The target is an HPr domain-containing protein from Enterovibrio.

Target sequence: MEEHVKAKVWLTGGFDLHVRPAARLARLMQGYDARVELAETVDGPWVCATRQAALVRLKLRSDYPVYIRASGQDKIAAMSVIVDCLEGVDCQQRENR

Starting nanobody, numbered sequentially along the chain rather than by an antibody scheme: EVQLVESGGGLVQPGGSLRLSCTASGMSGAVLSLGWYRQAPGNQRELAATIDSGNITRYADSVKGRFTISRDKNTVYLQMNSLKPEDTAVYYCHLKIIDPDEIILSYWGQGTQVTVSS

Computed backbone of the complex, before any changes:
């Protein structure tokens, strides 16, 4: 049985998930034992946060929320990191602390 | 409607103290955490301090030992001691809730300026 933790995040400060931010996010998420996915709607389609190219194709807008779900051993830690990143907060790799 | 009412910012000399407060109201779900993030000019917003519903506190490494967060119901207080110029930032109250549909929602206050300078 797969349990998801979920989040709904509004992008702040003009955050834009283009090539470099997407690459950084994808690399950060690879450090967690968790499957983290993003979507533009509550019903998907869901994009894996470790896939840079898929992240870049998302059309994220400040007037619409981004839906996030996470499962796996590290789901809470991974969710905390990705929520921070999407809200424009300085996010740091978990392993450094 | 969720409302976050912030107070307590201002101008203070290095080594001084300030106390911030934030009261959350109008939530349609359970409070998961309440606290502050801060943003200096040209930087990303970063954690300063949060406290969750189980009274577990989290602090940025840069403020540990100088800042103390405490909570009374839906009001959170941040005691900031031994302030440094590096603490100059807008401090945003931040609320996370989980709504009845089990979705985590994030809310931000309007921010209060803290300036530490001689």
């Amino acid at each position: 049985m797969e349990e998801h933790v979920k989040a709904k995040v509004w992008l702040t400060g003009g955050f834009d998930l283009h090539v470099r931010p997407a690459a950084r996010l994808a690399r950060l998420m690879q450090g967690y034992d968790a499957r983290v996915e993003l979507a533009e709607t509550v019903d998907g389609p869901w994009v894996c946060a470790t896939r840079q190219a898929a992240l870049v194709r998302l059309k994220l807008r400040s007037d619409y929320p981004v839906y996030i779900r996470a499962s796996g051993q590290d789901k809470i830690a991974a969710m905390s990191v990705i929520v921070d990143c999407l809200e424009g907060v300085d996010c740091q790799q978990r392993e450094n602390r | 409607e969720v409302q976050l009412v912030e107070s307590g910012g201002g101008l203070v000399q290095p080594g001084g103290s300030l106390r911030l407060s934030c009261t959350a109201s109008g939530m349609s779900g359970a409070v998961l955490s309440l606290g502050w993030y801060r943003q200096a000019p040209g930087n990303q917003r970063e954690l300063a301090a949060t406290i969750d519903s189980g009274n577990i506190t989290r602090y940025a490494d840069s403020v540990k030992g100088r800042f103390t967060i405490s909570r009374d119901k839906n009001t959170v207080y941040l005691q900031m001691n031994s302030l440094k110029p590096e603490d100059t930032a807008v401090y945003y109250c931040h609320l996370k809730i989980i709504d009845p549909d089990e979705i985590i929602l994030s809310y931000w206050g309007q921010g209060t300026q803290v300036t530490v300078s001689s």

Every structure and every effect on binding described here is a computational prediction, not a measurement.

## Variant 1: K96R

As a result of K96R, predicted affinity increases. The starting nanobody cannot be placed on the target with any confidence. With arginine at this position in its CDR3 loop, it settles into a pose where Arg96 forms salt bridges with Asp84 and Glu87, both on a target helix.

Lysine and arginine are both positive, so charge alone does not explain the difference. Arginine reaches slightly farther and ends in a broad, flat group with several hydrogen-bond donors, which may help it span the two acids. This variant becomes the current lead.

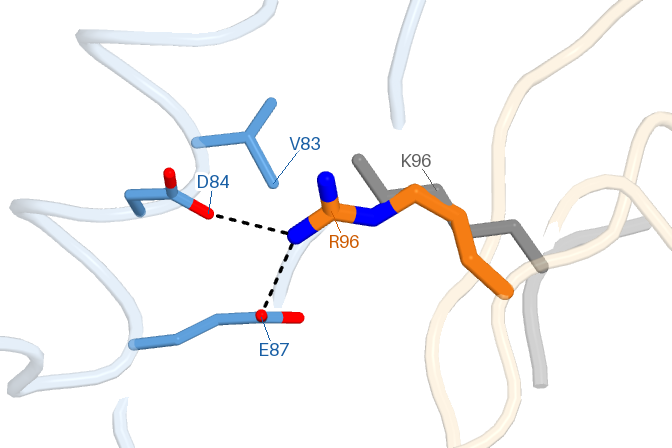
The K96R swap near target Val83, Asp84 and Glu87, with the old side chain in gray, the new one in orange and target residues in blue. Here and below, any dashes link polar atoms that lie close in one sampled model; a bond that most other predictions lack is treated as absent in the text.

## Variant 2: E102D

When E102D is introduced into the current lead, predicted binding holds steady. The binder's Glu102, also in CDR3, only grazes target Lys6, and aspartate does the same. Shortening the side chain while keeping its charge seems to matter little when it is so weakly engaged. The lead keeps Glu102.

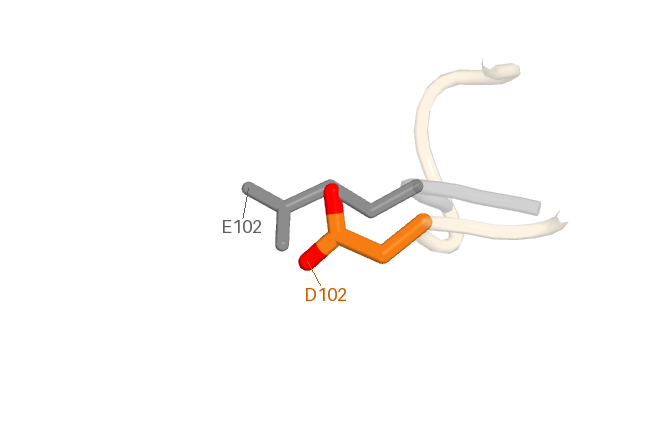
The E102D swap, with no target residue near enough to be drawn.

## Variant 3: S106F

If S106F is introduced, the predicted verdict is a severe impairment. In the lead, Ser106 of CDR3 makes a hydrogen bond to target Glu87. With phenylalanine there, the binder no longer has a reliable pose. The swap removes a hydroxyl and brings a large ring up to the target helix, and this variant cannot tell us which change does the damage. Ser106 stays.

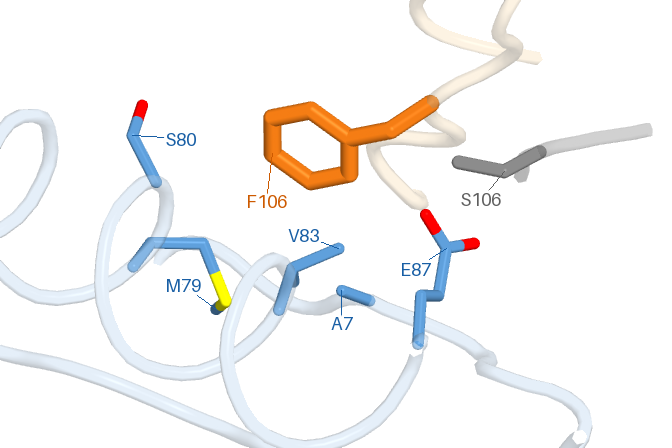
The S106F swap, shown with target Ala7, Met79, Ser80, Val83 and Glu87.

## Variant 4: L105G

The predicted outcome for L105G, compared with the current lead, is a loss. Leu105 in CDR3 rests against Lys8 on a target strand, where the lysine's hydrocarbon stem offers a nonpolar surface. Glycine has no side chain to cover it.

Nearby contacts rearrange too. The binder's Ile103 and Ile104 leave target Ala7, and Arg96 loses its salt bridge to Glu87. In exchange, Arg96 meets Ser80, Ile104 meets Met79, and Glu102 forms a backbone hydrogen bond with Lys6. These gains apparently fall short of what is lost, and the lead keeps its leucine.

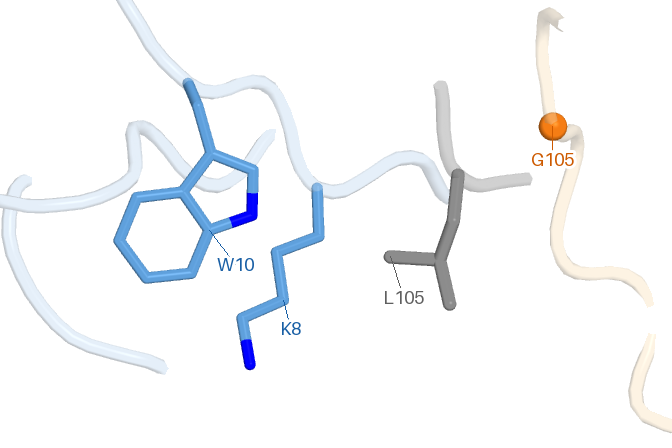
The L105G swap beside target Lys8 and Trp10.

## Variant 5: E102Y

If E102Y is made, the binder is expected to bind about equally well. Where glutamate only brushed target Lys6, Tyr102 pairs with it through a backbone-to-backbone hydrogen bond, which does not involve the ring.

In the binder's framework, Tyr37 gains a hydrogen bond to target Asp84 and Gln44 gains one to the backbone of Gly88, while in CDR3 Ile104 reaches Met79. Against that, the Arg96 bridge to Glu87 goes, as do the contacts of Ile103 and Ile104 with Ala7. The trade looks roughly even, and the swap is not kept.

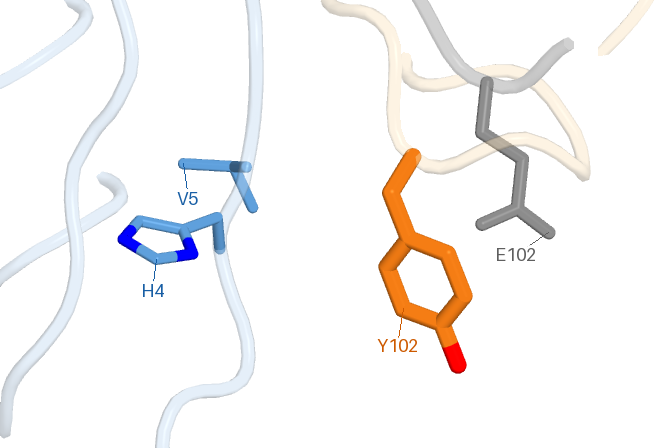
The E102Y swap near target His4 and Val5.

## Variant 6: S106A

With S106A, predicted affinity falls sharply. The binder's hydrogen bond from Ser106 to target Glu87 is no longer possible, and no dependable pose emerges. Alanine is essentially serine without its hydroxyl, so excess bulk cannot be the problem here. Read alongside the phenylalanine result, this suggests that the hydroxyl itself matters. The lead is unchanged.

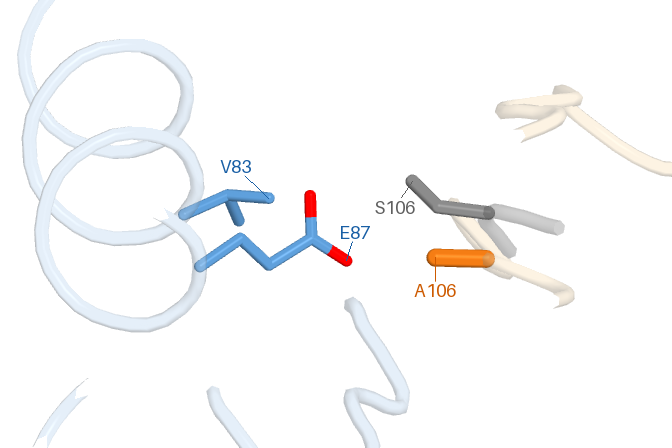
The S106A swap next to target Val83 and Glu87.

## Variant 7: L105I

When L105I goes into the current lead, predicted binding declines. Isoleucine fails to maintain leucine's contact with target Lys8. Farther away, the framework loosens its hold on target Asp90, losing both the packing from Gln44 and the backbone hydrogen bond from Arg45.

The two side chains are the same size and similarly hydrophobic, but isoleucine branches closer to the backbone. Since glycine also loses the Lys8 contact, the likely requirement is leucine's particular reach and shape. Leu105 remains.

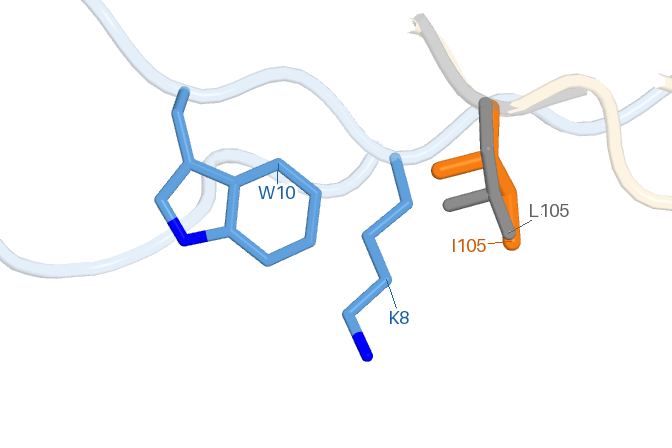
The L105I swap beside target Lys8 and Trp10.

## Variant 8: E102N

For E102N, the predicted verdict is an improvement. The pose shifts, and Asn102 forms a backbone-to-backbone hydrogen bond with target Lys6 in place of glutamate's glancing contact. The binder's Tyr37 now bonds to Asp84, Gln44 bonds to the Gly88 backbone, and Arg96 lies against Ser80. An unfavorable approach between two positive residues, binder Arg58 and target Arg94, disappears. The costs are the Arg96 bridge to Glu87 and the Ile103 contact with Ala7.

Tyrosine produced several of the same bonds without a net gain, so those bonds are not the whole explanation. A compact, neutral side chain may suit the shifted pose better than either an acid or a large ring, particularly with target Glu3 nearby. This variant becomes the current lead, carrying K96R and E102N.

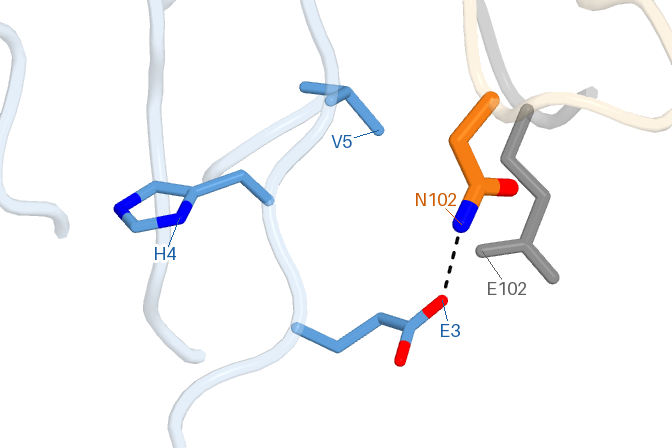
The E102N swap near target Glu3, His4 and Val5, with the old binder superimposed on the new pose.

## Variant 9: S106L

Measured against the new lead by prediction, S106L is a heavy loss. In the shifted pose, the binder's Ser106 makes only light contact with target Val83 and Glu87, yet leucine leaves the complex without a trustworthy pose. Like phenylalanine and alanine, leucine lacks a hydroxyl, and it may also crowd the site. The slight contacts of the serine do not account for an effect this large. Ser106 is retained.

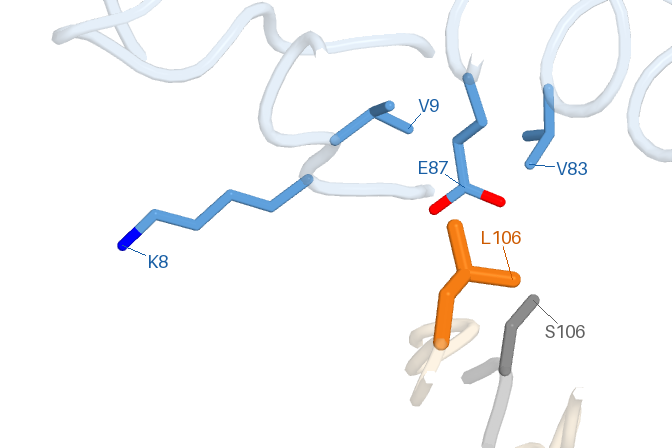
The S106L swap among target Lys8, Val9, Val83 and Glu87.

## Variant 10: Y59Q

If Y59Q is made, the binder should bind about as well as before, according to the prediction. Position 59 lies in CDR2, and neither tyrosine nor glutamine keeps up any contact with the target. Exchanging a ring for an amide away from the interface probably gives the target little to respond to. The lead keeps Tyr59.

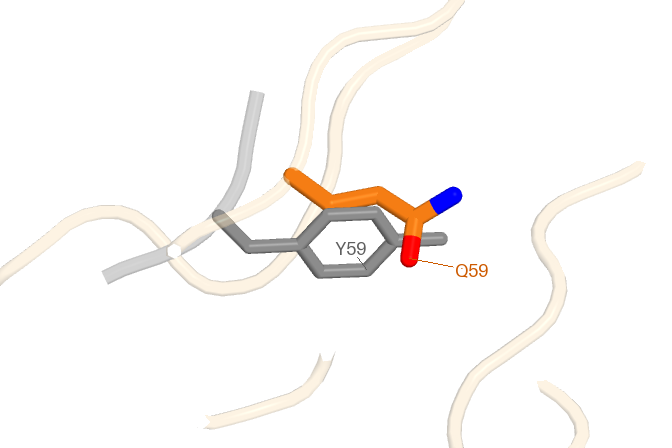
The Y59Q swap, with no target residue close enough to appear.

## Variant 11: R96N

As a result of R96N, predicted affinity drops steeply. The lead's Arg96 lies against target Ser80 and forms a salt bridge with Asp84, whereas the asparagine variant cannot be confidently docked at all. Asparagine is both shorter and uncharged, so the loss could come from reach, charge or both. Arg96 stays.

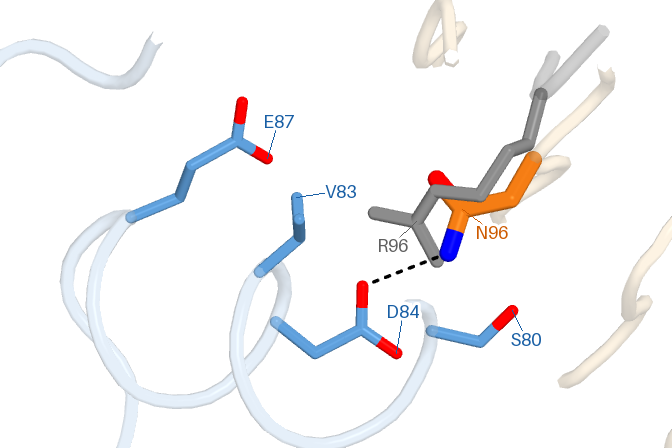
The R96N swap facing target Ser80, Val83, Asp84 and Glu87.

## Variant 12: R96M

When R96M is introduced, predicted binding stays about level. Methionine keeps the contact with target Ser80 but cannot form the salt bridge to Asp84. Elsewhere, the binder's Ser106 and Trp108 gain hydrogen bonds to Glu87. One like-charge pairing eases, between binder Glu46 and target Asp90, while that between binder Arg58 and target Arg94 returns.

The salt bridge is therefore dispensable in this setting, perhaps because a long side chain still reaches the helix and the new bonds compensate. Length cannot be everything, since lysine gave no clear pose in the starting design. With no gain, the lead keeps arginine.

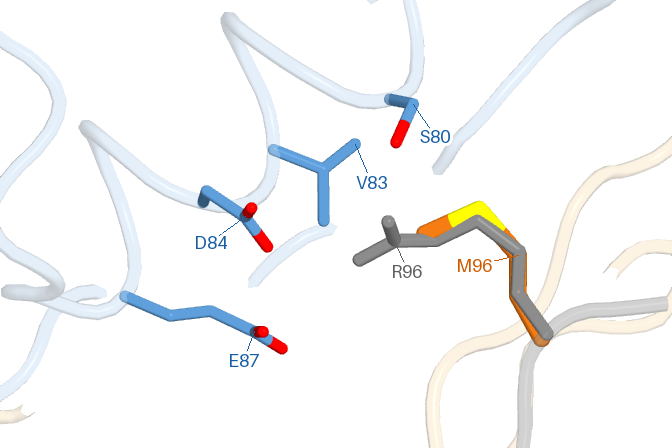
The R96M swap facing target Ser80, Val83, Asp84 and Glu87.

## Variant 13: I103W

If I103W is introduced, the predicted verdict is a large improvement. Ile103 in CDR3 only skims target Lys6. Tryptophan spreads across Lys6, Ala7 and Lys8, and extends to Val42 in a loop and Tyr67 on a strand. The binder's Asp101 also gains a hydrogen bond to Lys6 involving the backbone.

Lysine stems, small hydrophobic residues and a tyrosine ring together make a good surface for a broad aromatic side chain. Tryptophan probably buries a patch that isoleucine was too small to cover. This variant becomes the current lead, adding I103W to K96R and E102N.

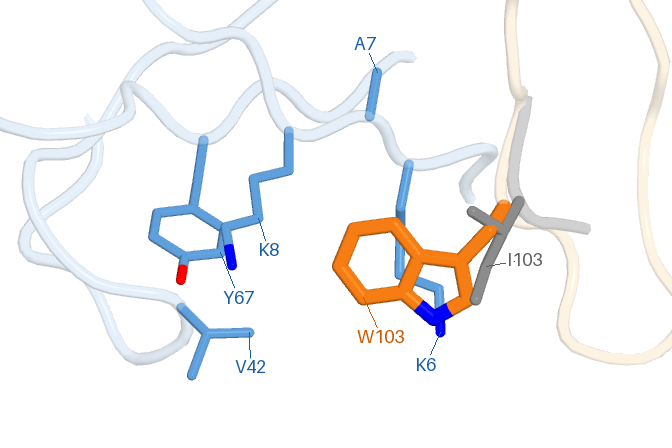
The I103W swap with target Lys6, Ala7, Lys8, Val42 and Tyr67.

## Variant 14: R96V

Relative to the current lead, the predicted outcome for R96V is a loss. The binder's Arg96 now makes a hydrogen bond to target Ser80 as well as resting against it and bridging to Asp84. Valine makes no lasting contact with the target. It is nonpolar like the tolerated methionine but short like asparagine, which supports the idea that this position needs to reach the helix. The swap is dropped.

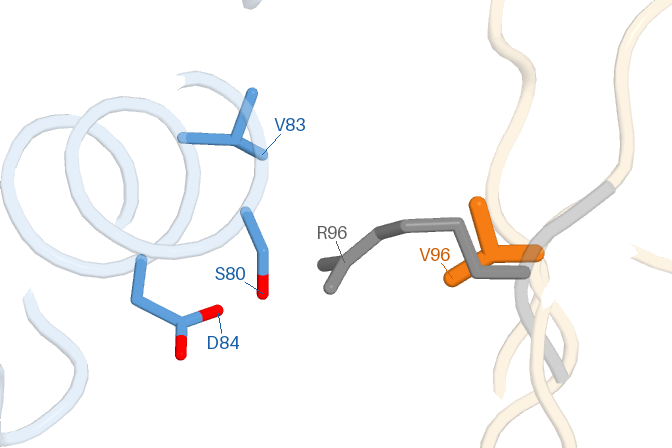
The R96V swap opposite target Ser80, Val83 and Asp84.

## Variant 15: L32Q

If L32Q is made, the binder is predicted to bind less well. Leu32 in CDR1 sits against Ile76 on the target helix, and glutamine lets that contact go. The binder's Tyr37 also loses its hydrogen bond and packing with Asp84, Gln44 loses its bond to Gly88, and Arg58 again comes close to the positive target Arg94.

The Arg96 bridge to Glu87 and the Ile104 contact with Ala7 return, but evidently do not make up the difference. A polar amide is a poor partner for isoleucine, and losing that hydrophobic contact may let the interface slip. The lead keeps Leu32.

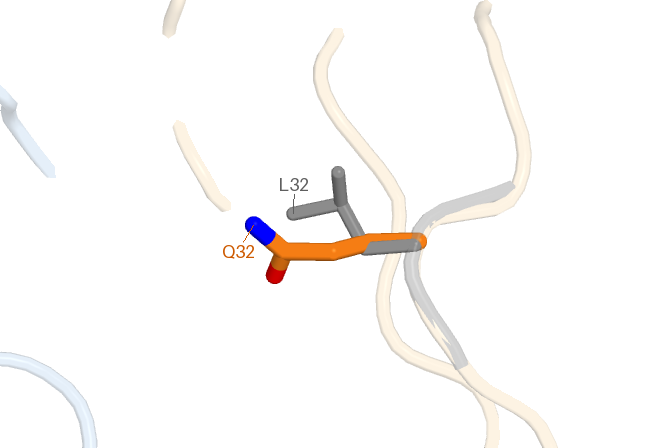
The L32Q swap with the old binder superimposed on the new pose and no target residue near enough to be drawn.

## Variant 16: S106A

With S106A, this time in the lead that carries Trp103, predicted affinity decreases sharply. The binder's Ser106 only brushes target Val83 here, and alanine has no persistent contact. Leu32 also comes away from target Ile76, and Tyr37 no longer rests against Asp84.

Again, the serine's direct contacts do not explain the size of the effect. Its hydroxyl may help hold CDR3 in shape, which would fit the failure of every replacement tried, but that remains a guess. Ser106 stays.

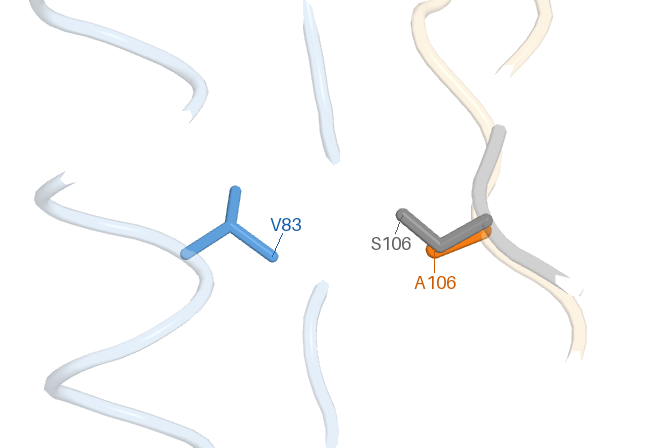
The S106A swap near target Val83.

## Variant 17: L32I

When L32I is introduced into the current lead, predicted binding holds steady. Isoleucine nestles against target Ile76 much as leucine does. The same exchange was costly at binder position 105, but position 32 appears to care more about hydrophobic character than exact branching, in keeping with the glutamine result. The lead is unchanged.

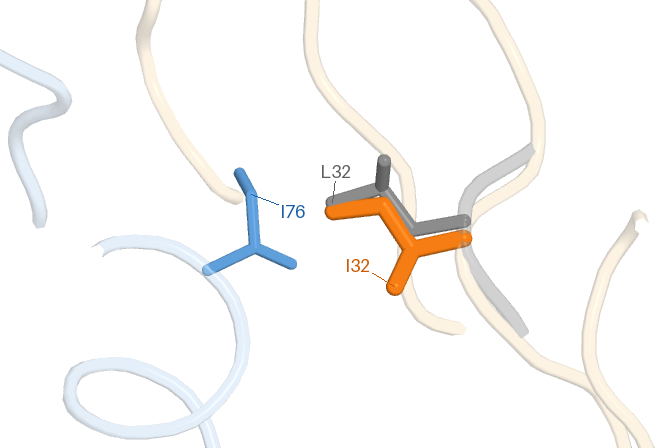
The L32I swap beside target Ile76.

## What this target favors

The best design overall is variant 13, which carries K96R, E102N and I103W. It has a confidently modelled interface and is predicted to bind far better than the starting nanobody.

Final sequence: EVQLVESGGGLVQPGGSLRLSCTASGMSGAVLSLGWYRQAPGNQRELAATIDSGNITRYADSVKGRFTISRDKNTVYLQMNSLKPEDTAVYYCHLRIIDPDNWILSYWGQGTQVTVSS

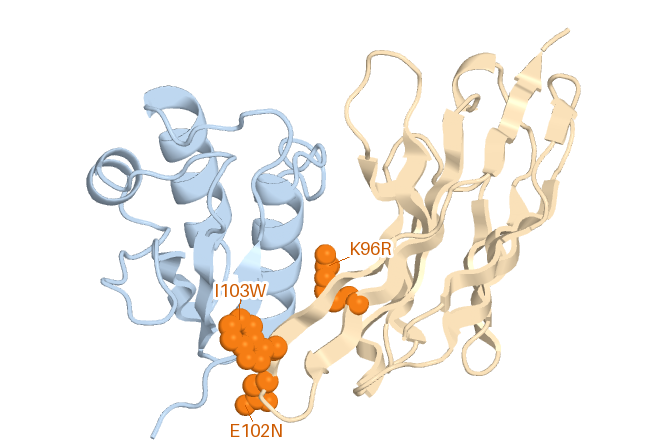
The whole final complex, with the target in pale blue, the binder in pale orange and the side chains that differ from the start as orange spheres.

The predictions favor a CDR3 that engages both a strand and a helix of the target. On the strand side, they favor a large aromatic at binder position 103, where tryptophan covers Lys6 through Lys8, Val42 and Tyr67. At 102 they favor a small, neutral amide: in the final model, Asn102 bonds to target Glu3 and pairs with the Lys6 backbone. The binder's Asp101 and Ile104 also bond to Lys6, while Ile98 and Ile104 cover Val5, and Ile104 touches Met79.

On the helix side, position 96 does best with a long side chain. Arginine engages target Ser80 and Asp84, and methionine is a comparable substitute where it was tried. Position 32 needs a hydrophobic partner for Ile76, either leucine or isoleucine.

The framework completes the modelled interface. Tyr37 meets target Asp84 and Val89, Gln44 and Arg45 hold the loop at Gly88 and Asp90, Leu47 rests against Arg94, and Trp108 against Val89. These positions were not varied, so their preferences are unknown.

The predictions argue against short side chains at 96, a polar glutamine at 32, and glycine or isoleucine in place of Leu105. Most consistently, they argue against replacing Ser106 with a nonpolar residue, however little it appears to touch the target.